Designing a small binder for a bacterial nucleotidyl transferase domain

This site poses a problem of mixed chemistry. Exposed aromatic and aliphatic side chains lie beside acids, bases and open backbone groups, so a binder has to cover greasy patches while finding partners for the polar atoms it takes away from water. The target is a bacterial protein containing a polymerase nucleotidyl transferase domain, and the binder is a helical minibinder of 76 residues. Nothing here is measured: all structures and outcomes are computed predictions.

Target sequence: MVTVSDEILEKLKRFLGMVSASGLHVERAILFGSYAKGSGGTWSDIDIALVSKDFTGIGFYDRKRVNPFLIKVDSRIEPHPFRSEDFTEENPFVKEILKQGIEITRDI

Starting binder sequence: DEREEEILLIRLLFREVKDNIEELRFNDLSEEQRREIIRDMREKASYIREFLRENPDEDVEEFREEFRRIERWVRF

This is the structural model for those sequences.
């Protein structure tokens, strides 16, 4: 596995900083997909799972909480919001994220 | 550059409209929630349509084709 570039990590930290400053408490942030596997190119989506008790579980509203910051940082970032109770291995998508993702969570 | 930023914004708007279509198809929503999602999609589609009108050349043809596929969801 190749390492995630410093540029990508810096962009993700800026995005997460803006999300946190808006009042949303991000419990976990996990990079997955092509950038986590080292196969991502410049034009690939930057997939990131966001886990929070503050999400509603309705994708439209949850994406609206975080998508406005994408233009300010990098619109290739693709947030995948999850309520804390939905982020379990019973969901095959979550299981894959936990298996191959890179946790980038810090105390924010 | 400015052209690349426009293209990335357009791609983001398409992604958001597609996500909203899936929301409308597969989730239990109140009538108010459905109207709110549709209003949001119409605003984004209007931006895409104006972009396509202002860029009549063939270097945006893939966006025209994609817009035709989603257009039924934003017409009323």
């Amino acid at each position: 596995m190749v390492t995630v570039s410093d540029e990508i990590l810096e962009k993700l930290k800026r995005f997460l900083g803006m999300v946190s400053a808006s009042g949303l408490h991000v419990e976990r942030a996990i990079l997955f997909g092509s950038y986590a596997k080292g196969s991502g190119g410049t034009w690939s989506d930057i997939d990131i799972a966001l886990v929070s008790k503050d999400f509603t579980g309705i994708g439209f509203y949850d994406r609206k909480r975080v998508n406005p910051f994408l233009i300010k940082v990098d619109s290739r970032i693709e947030p995948h919001p999850f309520r804390s109770e939905d982020f379990t291995e019973e969901n095959p998508f979550v299981k894959e994220i936990l298996k191959q993702g890179i946790e980038i969570t810090r105390d924010i | 550059d400015e052209r690349e930023e426009e293209i990335l914004l357009i791609r983001l708007l398409f992604r958001e409209v597609k996500d909203n279509i899936e929301e409308l198809r597969f989730n239990d929503l109140s009538e108010e929630q459905r109207r709110e999602i549709i209003r949001d999609m119409r605003e984004k589609a209007s931006y895409i349509r104006e972009f396509l009108r202002e860029n009549p050349d063939e270097d945006v043809e893939e966006f025209r084709e994609e817009f035709r596929r989603i257009e039924r969801w934003v017409r009323f």

At the start, the binder's first helix runs past target Ile71, Asn67, Arg63 and Glu78, while its second helix meets target Phe60 and Tyr61. Every mutation is in the binder. Each trial is built on and compared with the reference, the best design so far, which is initially the starting sequence.

True or false: Leu8Phe with Glu36Gln would boost the binder's affinity for the target?

Result: False; predicted affinity falls sharply. Binder Gln36 still hydrogen-bonds to and rests against target Tyr61, but it gives up the charge of Glu36 and its contact with target Phe60. Phe8, like the leucine before it, only grazes the target. These modest changes do not readily explain so large a drop.

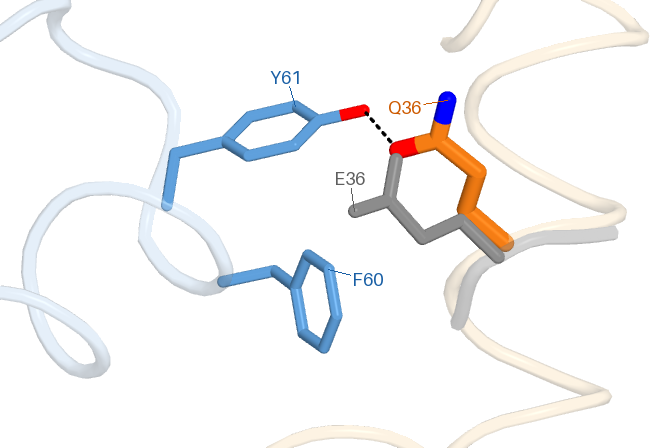
Glu36Gln near target Phe60 and Tyr61, with the old side chain in gray, the new one in orange and target residues in blue. Throughout, dashed lines are the polar contacts of just the one model drawn; the text goes by what most predictions agree on, which may be fewer bonds.

Is the effect of Asp19Tyr with Glu36Asp on affinity positive, negative, or null?

Result: Positive, the prediction says. Binder Asp19 forms a salt bridge with target Arg63 but sits uncomfortably near target Glu78, another acid. Tyr19 lies against both and hydrogen-bonds to Glu78, which plausibly relieves the repulsion, while binder Glu16 takes up a bridge to Arg63. The shorter Asp36 keeps the hydrogen bond to target Tyr61. Neither mutation is tested alone, and both enter the new reference.

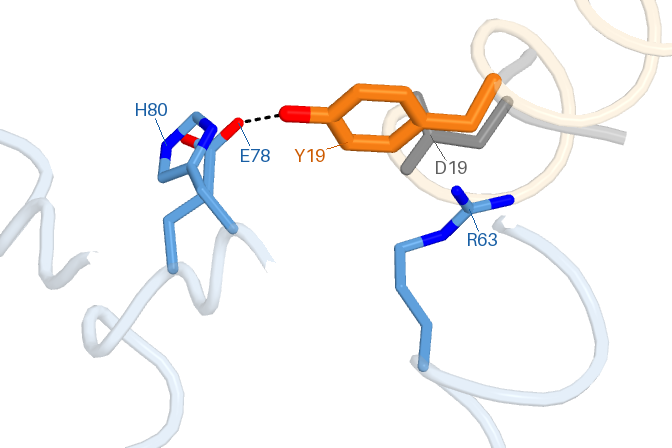
Asp19Tyr beside target Arg63, Glu78 and His80.

Would Asp36Tyr with Asp40Phe hurt how this binder sticks to the target?

Result: Yes, it is predicted to hurt badly. Both new rings reach target Phe60 and Lys64, but position 36 loses its hydrogen bond to target Tyr61. Removing acids near a lysine may also be costly. Matching an aromatic patch with more aromatics evidently guarantees nothing.

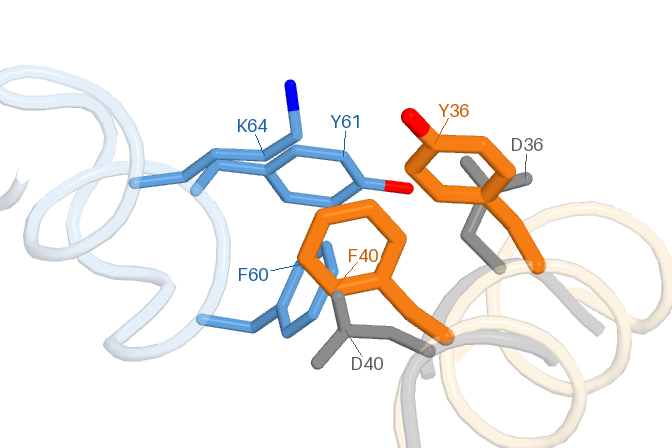
Asp36Tyr and Asp40Phe with target Phe60, Tyr61 and Lys64.

What is Leu8Arg with Ser46Ala likely to do to binding?

Result: Likely next to nothing, and the reference stays. Binder Leu8 rests on target Trp43, whereas Arg8 merely brushes target Ser75, and binder Glu4 also leaves Trp43. Position 46 has no lasting target contact with either side chain. The Trp43 contacts therefore look dispensable.

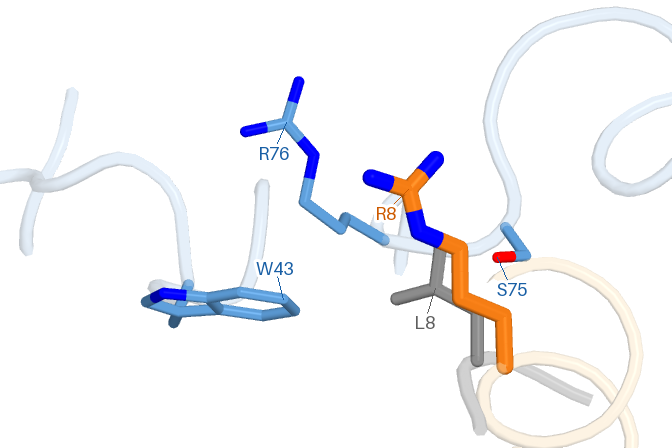
Leu8Arg near target Trp43, Ser75 and Arg76.

Can you explain what Arg15Thr with Tyr19Arg does to binding?

Result: It impairs predicted binding. Binder Arg15 hydrogen-bonds to the backbone of target Ile77 and pairs with target Glu78, which the short threonine scarcely reaches. Arg19 supplies its own bridge to Glu78 and a hydrogen bond to the backbone of target Pro79, but it brings a positive charge next to target Arg63. Moving the arginine one turn along the helix seems a poor exchange.

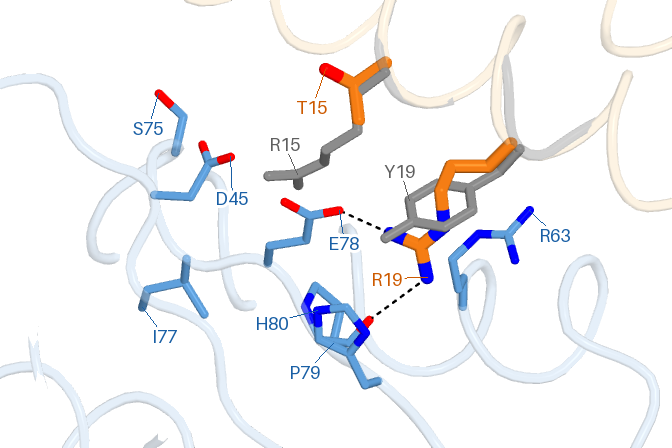
Arg15Thr and Tyr19Arg among target Arg63, Ile77, Glu78 and Pro79.

Does Arg11Asn with Arg15Ile make the binder–target association less stable?

Result: Yes, the modelled association becomes less stable. Binder Arg11 only skims target Trp43, so Asn11 has little contact to lose. Ile15, however, can supply neither the hydrogen bond to target Ile77 nor the salt bridge to Glu78. That makes position 15 the likelier cause, although both mutations remove a positive charge.

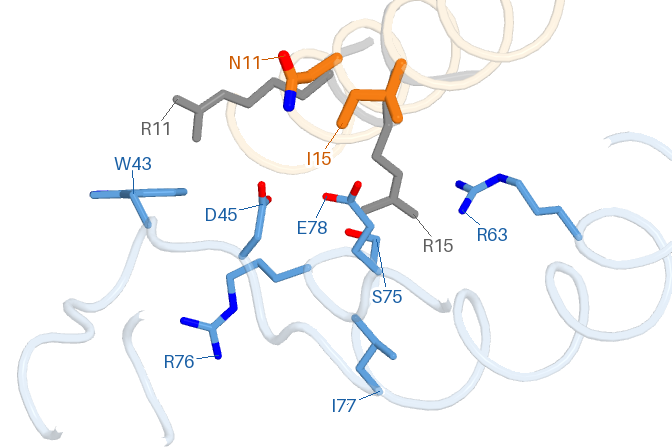
Arg11Asn and Arg15Ile facing target Trp43, Arg63, Ile77 and Glu78.

True or false: Glu16His with Asp40Ile would raise affinity?

Result: False; computed affinity drops steeply. Binder Glu16 bridges to target Arg63 and hydrogen-bonds to target Asn67, while His16 simply leans on Asn67. Ile40 touches target Phe60 as the aspartate does, but binder Asp36 no longer packs against Tyr61. The lost polar bonds are a reasonable suspect, though the change at position 40 may contribute.

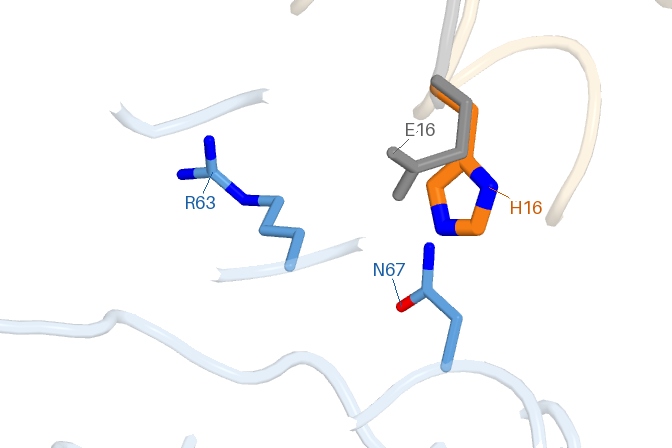
Glu16His next to target Arg63 and Asn67.

Is the effect of Glu23Ala with Asp40Glu positive, negative, or null?

Result: Strongly negative in the prediction. Binder Glu23 sits against target Ile58 and accepts hydrogen bonds from the backbone of Gly59 and Phe60; alanine loses all of this. The longer Glu40 gains a salt bridge to target Lys64, yet the Glu16 bridge to target Arg63 and the Asp36 packing on target Tyr61 disappear. Either mutation could be behind this wider disturbance.

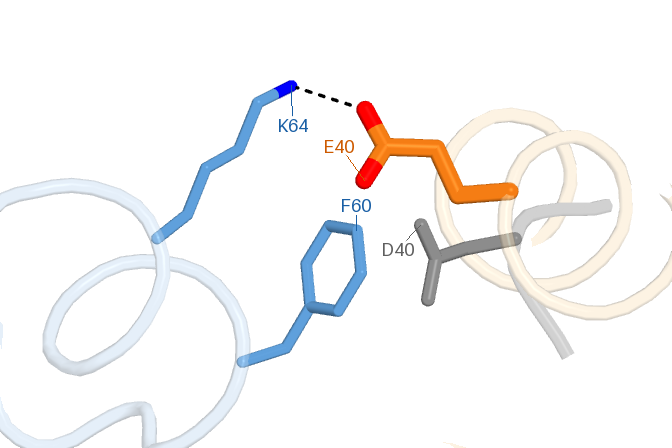
Asp40Glu beside target Phe60 and Lys64.

Would Tyr19Trp with Asp36Gly weaken the binder's hold?

Result: Yes, it is predicted to weaken it severely. The variant cannot be placed on the target with confidence, so its contacts are unknown. Tryptophan may fit poorly where binder Tyr19 lies on target Arg63 and Glu78. Glycine removes the side chain that bonds to target Tyr61 and also tends to loosen a helix.

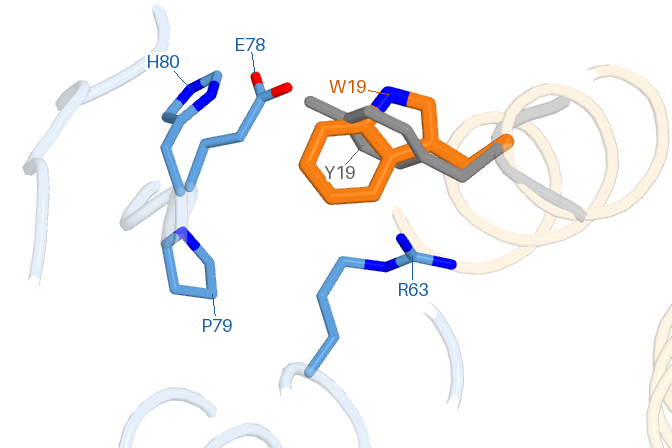
Tyr19Trp near target Arg63, Glu78, Pro79 and His80.

What is Leu8Val with Leu12Ser likely to do to binding?

Result: Likely diminish it greatly. Binder Val8 still meets target Trp43, but small, polar Ser12 abandons the contact that Leu12 makes with target Ile71. Binder Arg15 and Glu23 also lose hydrogen bonds to the backbone of target Ile77 and Phe60, respectively. A hydrophobic side chain at position 12 may help seat the whole helix.

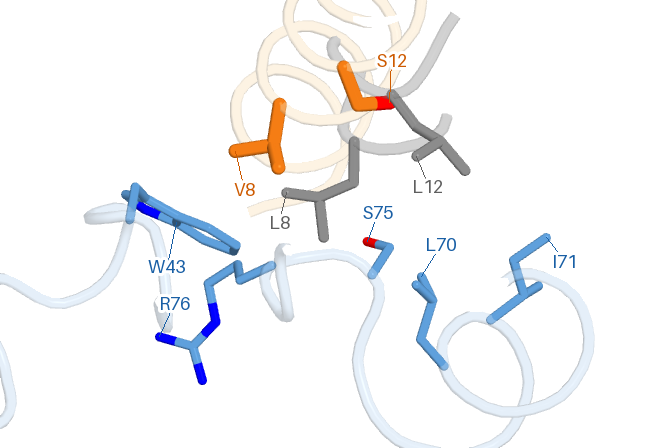
Leu8Val and Leu12Ser with target Trp43, Leu70 and Ile71.

How would you explain the effect of Arg15Val with Leu29His on binding?

Result: It greatly impairs predicted binding, and no reliable bound arrangement emerges. Valine cannot reproduce the polar bonds from binder Arg15 to target Ile77 and Glu78, and it is a mediocre helix former. Binder Leu29, in a loop, only grazes target Ile58, but its replacement could still matter, since the other variants lacking Arg15 suffer less.

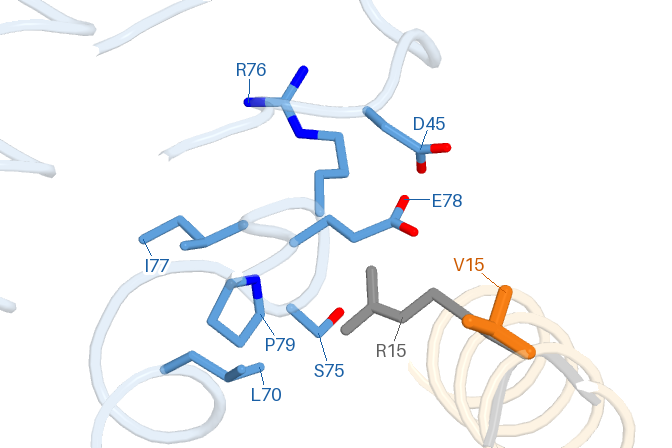
Arg15Val, laid onto the reference pose, near target Asp45, Ile77 and Glu78.

Does Glu4Asp with Leu8Met make the association less stable?

Result: No, predicted stability is about the same, and the reference is kept. Binder Glu4 and Leu8 both lie on target Trp43; Asp4 falls out of contact, and Met8 only brushes Trp43 and Ser75. Again, this end of the first helix appears tolerant.

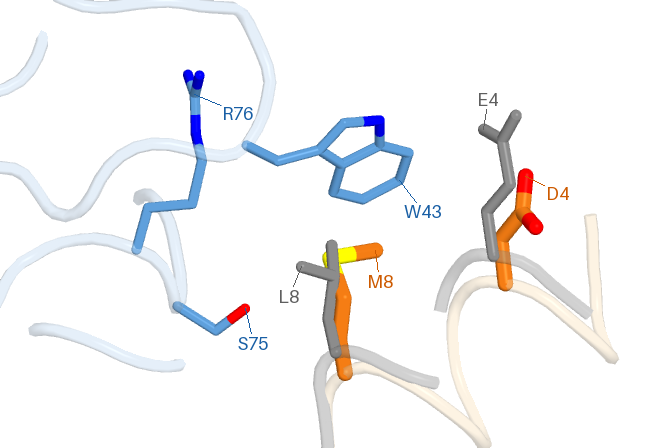
Glu4Asp and Leu8Met near target Trp43, Ser75 and Arg76.

True or false: Glu23Pro with Leu29Lys would improve affinity?

Result: False; predicted affinity is far lower, and the binder's placement becomes uncertain. Proline cannot make the bonds from binder Glu23 to the backbone of target Gly59 and Phe60. Perhaps more importantly, it lacks the amide hydrogen a helix needs. Lys29 meanwhile puts a charge where leucine skims target Ile58.

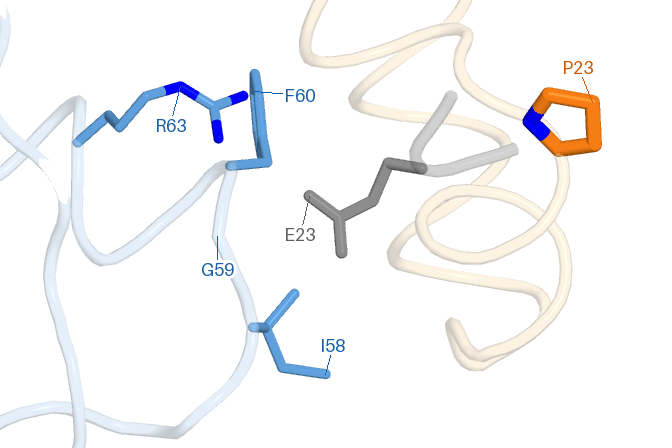
Glu23Pro, laid onto the reference pose, beside target Ile58, Gly59, Phe60 and Arg63.

Is the effect of Gln33Asn with Asp36Ala positive, negative, or null?

Result: Negative, according to the model. Binder Asn33 keeps the glutamine's packing on target Tyr61 and adds a hydrogen bond to it. Ala36 loses the aspartate's bond to that same tyrosine and hardly reaches it or Phe60. The new bond apparently does not make up for what Asp36 provides.

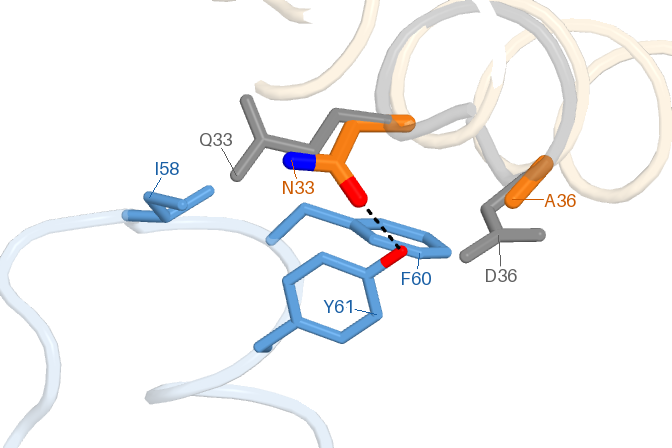
Gln33Asn and Asp36Ala with target Ile58, Phe60 and Tyr61.

Would Leu12Phe with Glu23Val hurt how the binder sticks?

Result: No, it should actually help, by prediction, and both mutations join the reference. Where binder Leu12 rests on target Ile71, the broader Phe12 also covers Asn67 and Leu70. Binder Arg15 gains hydrogen bonds to the backbone of target Ser75 and Arg76, although its bridge to Glu78 goes, as does Tyr19's hydrogen bond to Glu78. Val23 makes no lasting contact, so the backbone bonds of Glu23 are not essential here. Fuller packing by Phe12 is the likelier source of the gain, but this pair cannot establish that.

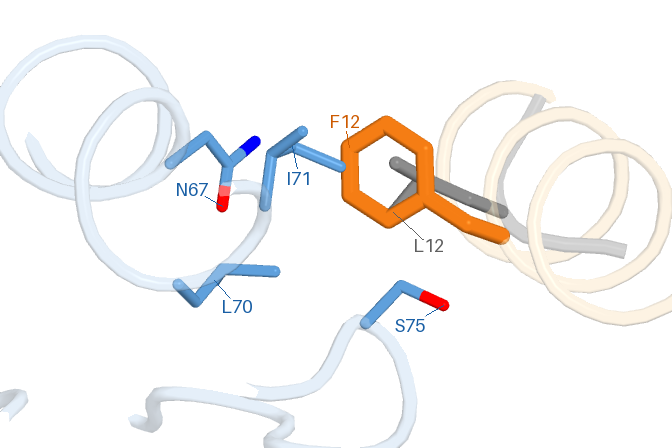
Leu12Phe against target Asn67, Leu70, Ile71 and Ser75.

What is Glu16Arg with Asn20Asp likely to do to binding?

Result: Likely diminish it sharply. Binder Arg16 finds a salt bridge with target Glu78, but it gives up Glu16's hydrogen bond to target Asn67 and turns attraction to target Arg63 into repulsion. Asp20 stays on target Phe60 as the asparagine does, now placing a charge against the ring. The charge reversal at position 16 is the more obvious liability.

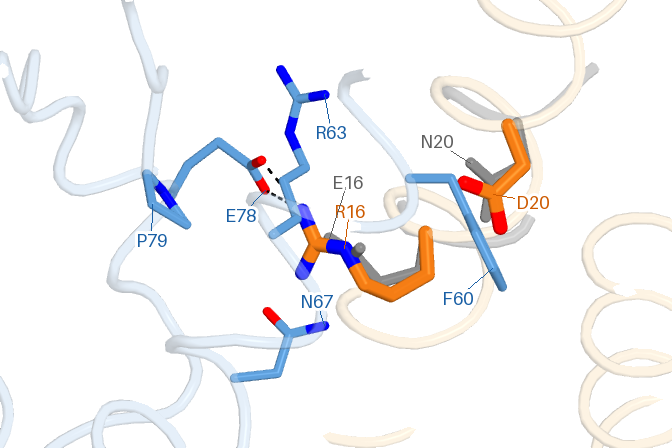
Glu16Arg and Asn20Asp among target Phe60, Arg63, Asn67 and Glu78.

Can you explain what Leu8Arg with Glu71Leu does to binding?

Result: It leaves predicted binding essentially unchanged, so neither mutation is kept. Binder Leu8 now packs against target Trp43 and Arg76, while Arg8 makes only glancing contact with Trp43 and Ser75. Binder position 71, on the third helix, has no steady contact either way. As before, position 8 seems to lie at a forgiving edge.

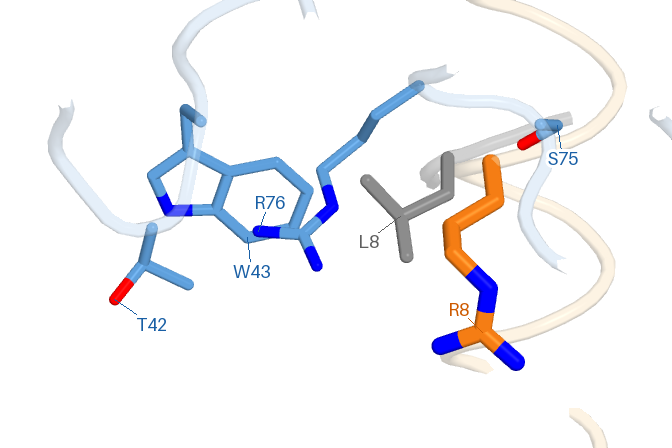
Leu8Arg near target Thr42, Trp43, Ser75 and Arg76.

The best design overall carries Leu12Phe, Asp19Tyr, Glu23Val and Glu36Asp. It is predicted to bind better than the starting design, with a confidently modelled interface.

Final binder sequence: DEREEEILLIRFLFREVKYNIEVLRFNDLSEEQRRDIIRDMREKASYIREFLRENPDEDVEEFREEFRRIERWVRF

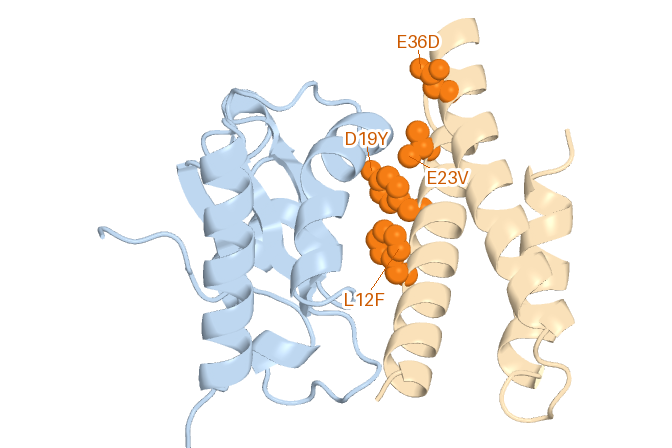
The final complex, with the target in pale blue, the binder in pale orange and side chains that differ from the start as orange spheres.

What, then, does this target want from a binder? Since the mutations come in pairs, the preferences are inferences. On the first helix, the predictions favor a large hydrophobic residue at position 12, with phenylalanine covering target Asn67, Leu70 and Ile71. They favor arginine at 15, bonding to target Asp45 and the backbone from Ser75 to Ile77; glutamate at 16, pairing with target Arg63 and Asn67; and neutral tyrosine at 19, lying on target Gly59 and Arg63.

On the second helix, they favor aspartate at 36 to hydrogen-bond with target Tyr61, flanked by binder Gln33 on Tyr61 and by Ile37 and Asp40 on target Phe60. Every variant that replaces Asp40 fares much worse. Positions 4, 8, 46 and 71 tolerate some change, and position 23 can do without a contact.

The predictions argue against shortening Arg15, putting a small polar residue at 12, adding positive charge beside target Arg63, crowding Phe60 with aromatic rings, and placing proline or glycine in the contacting helices.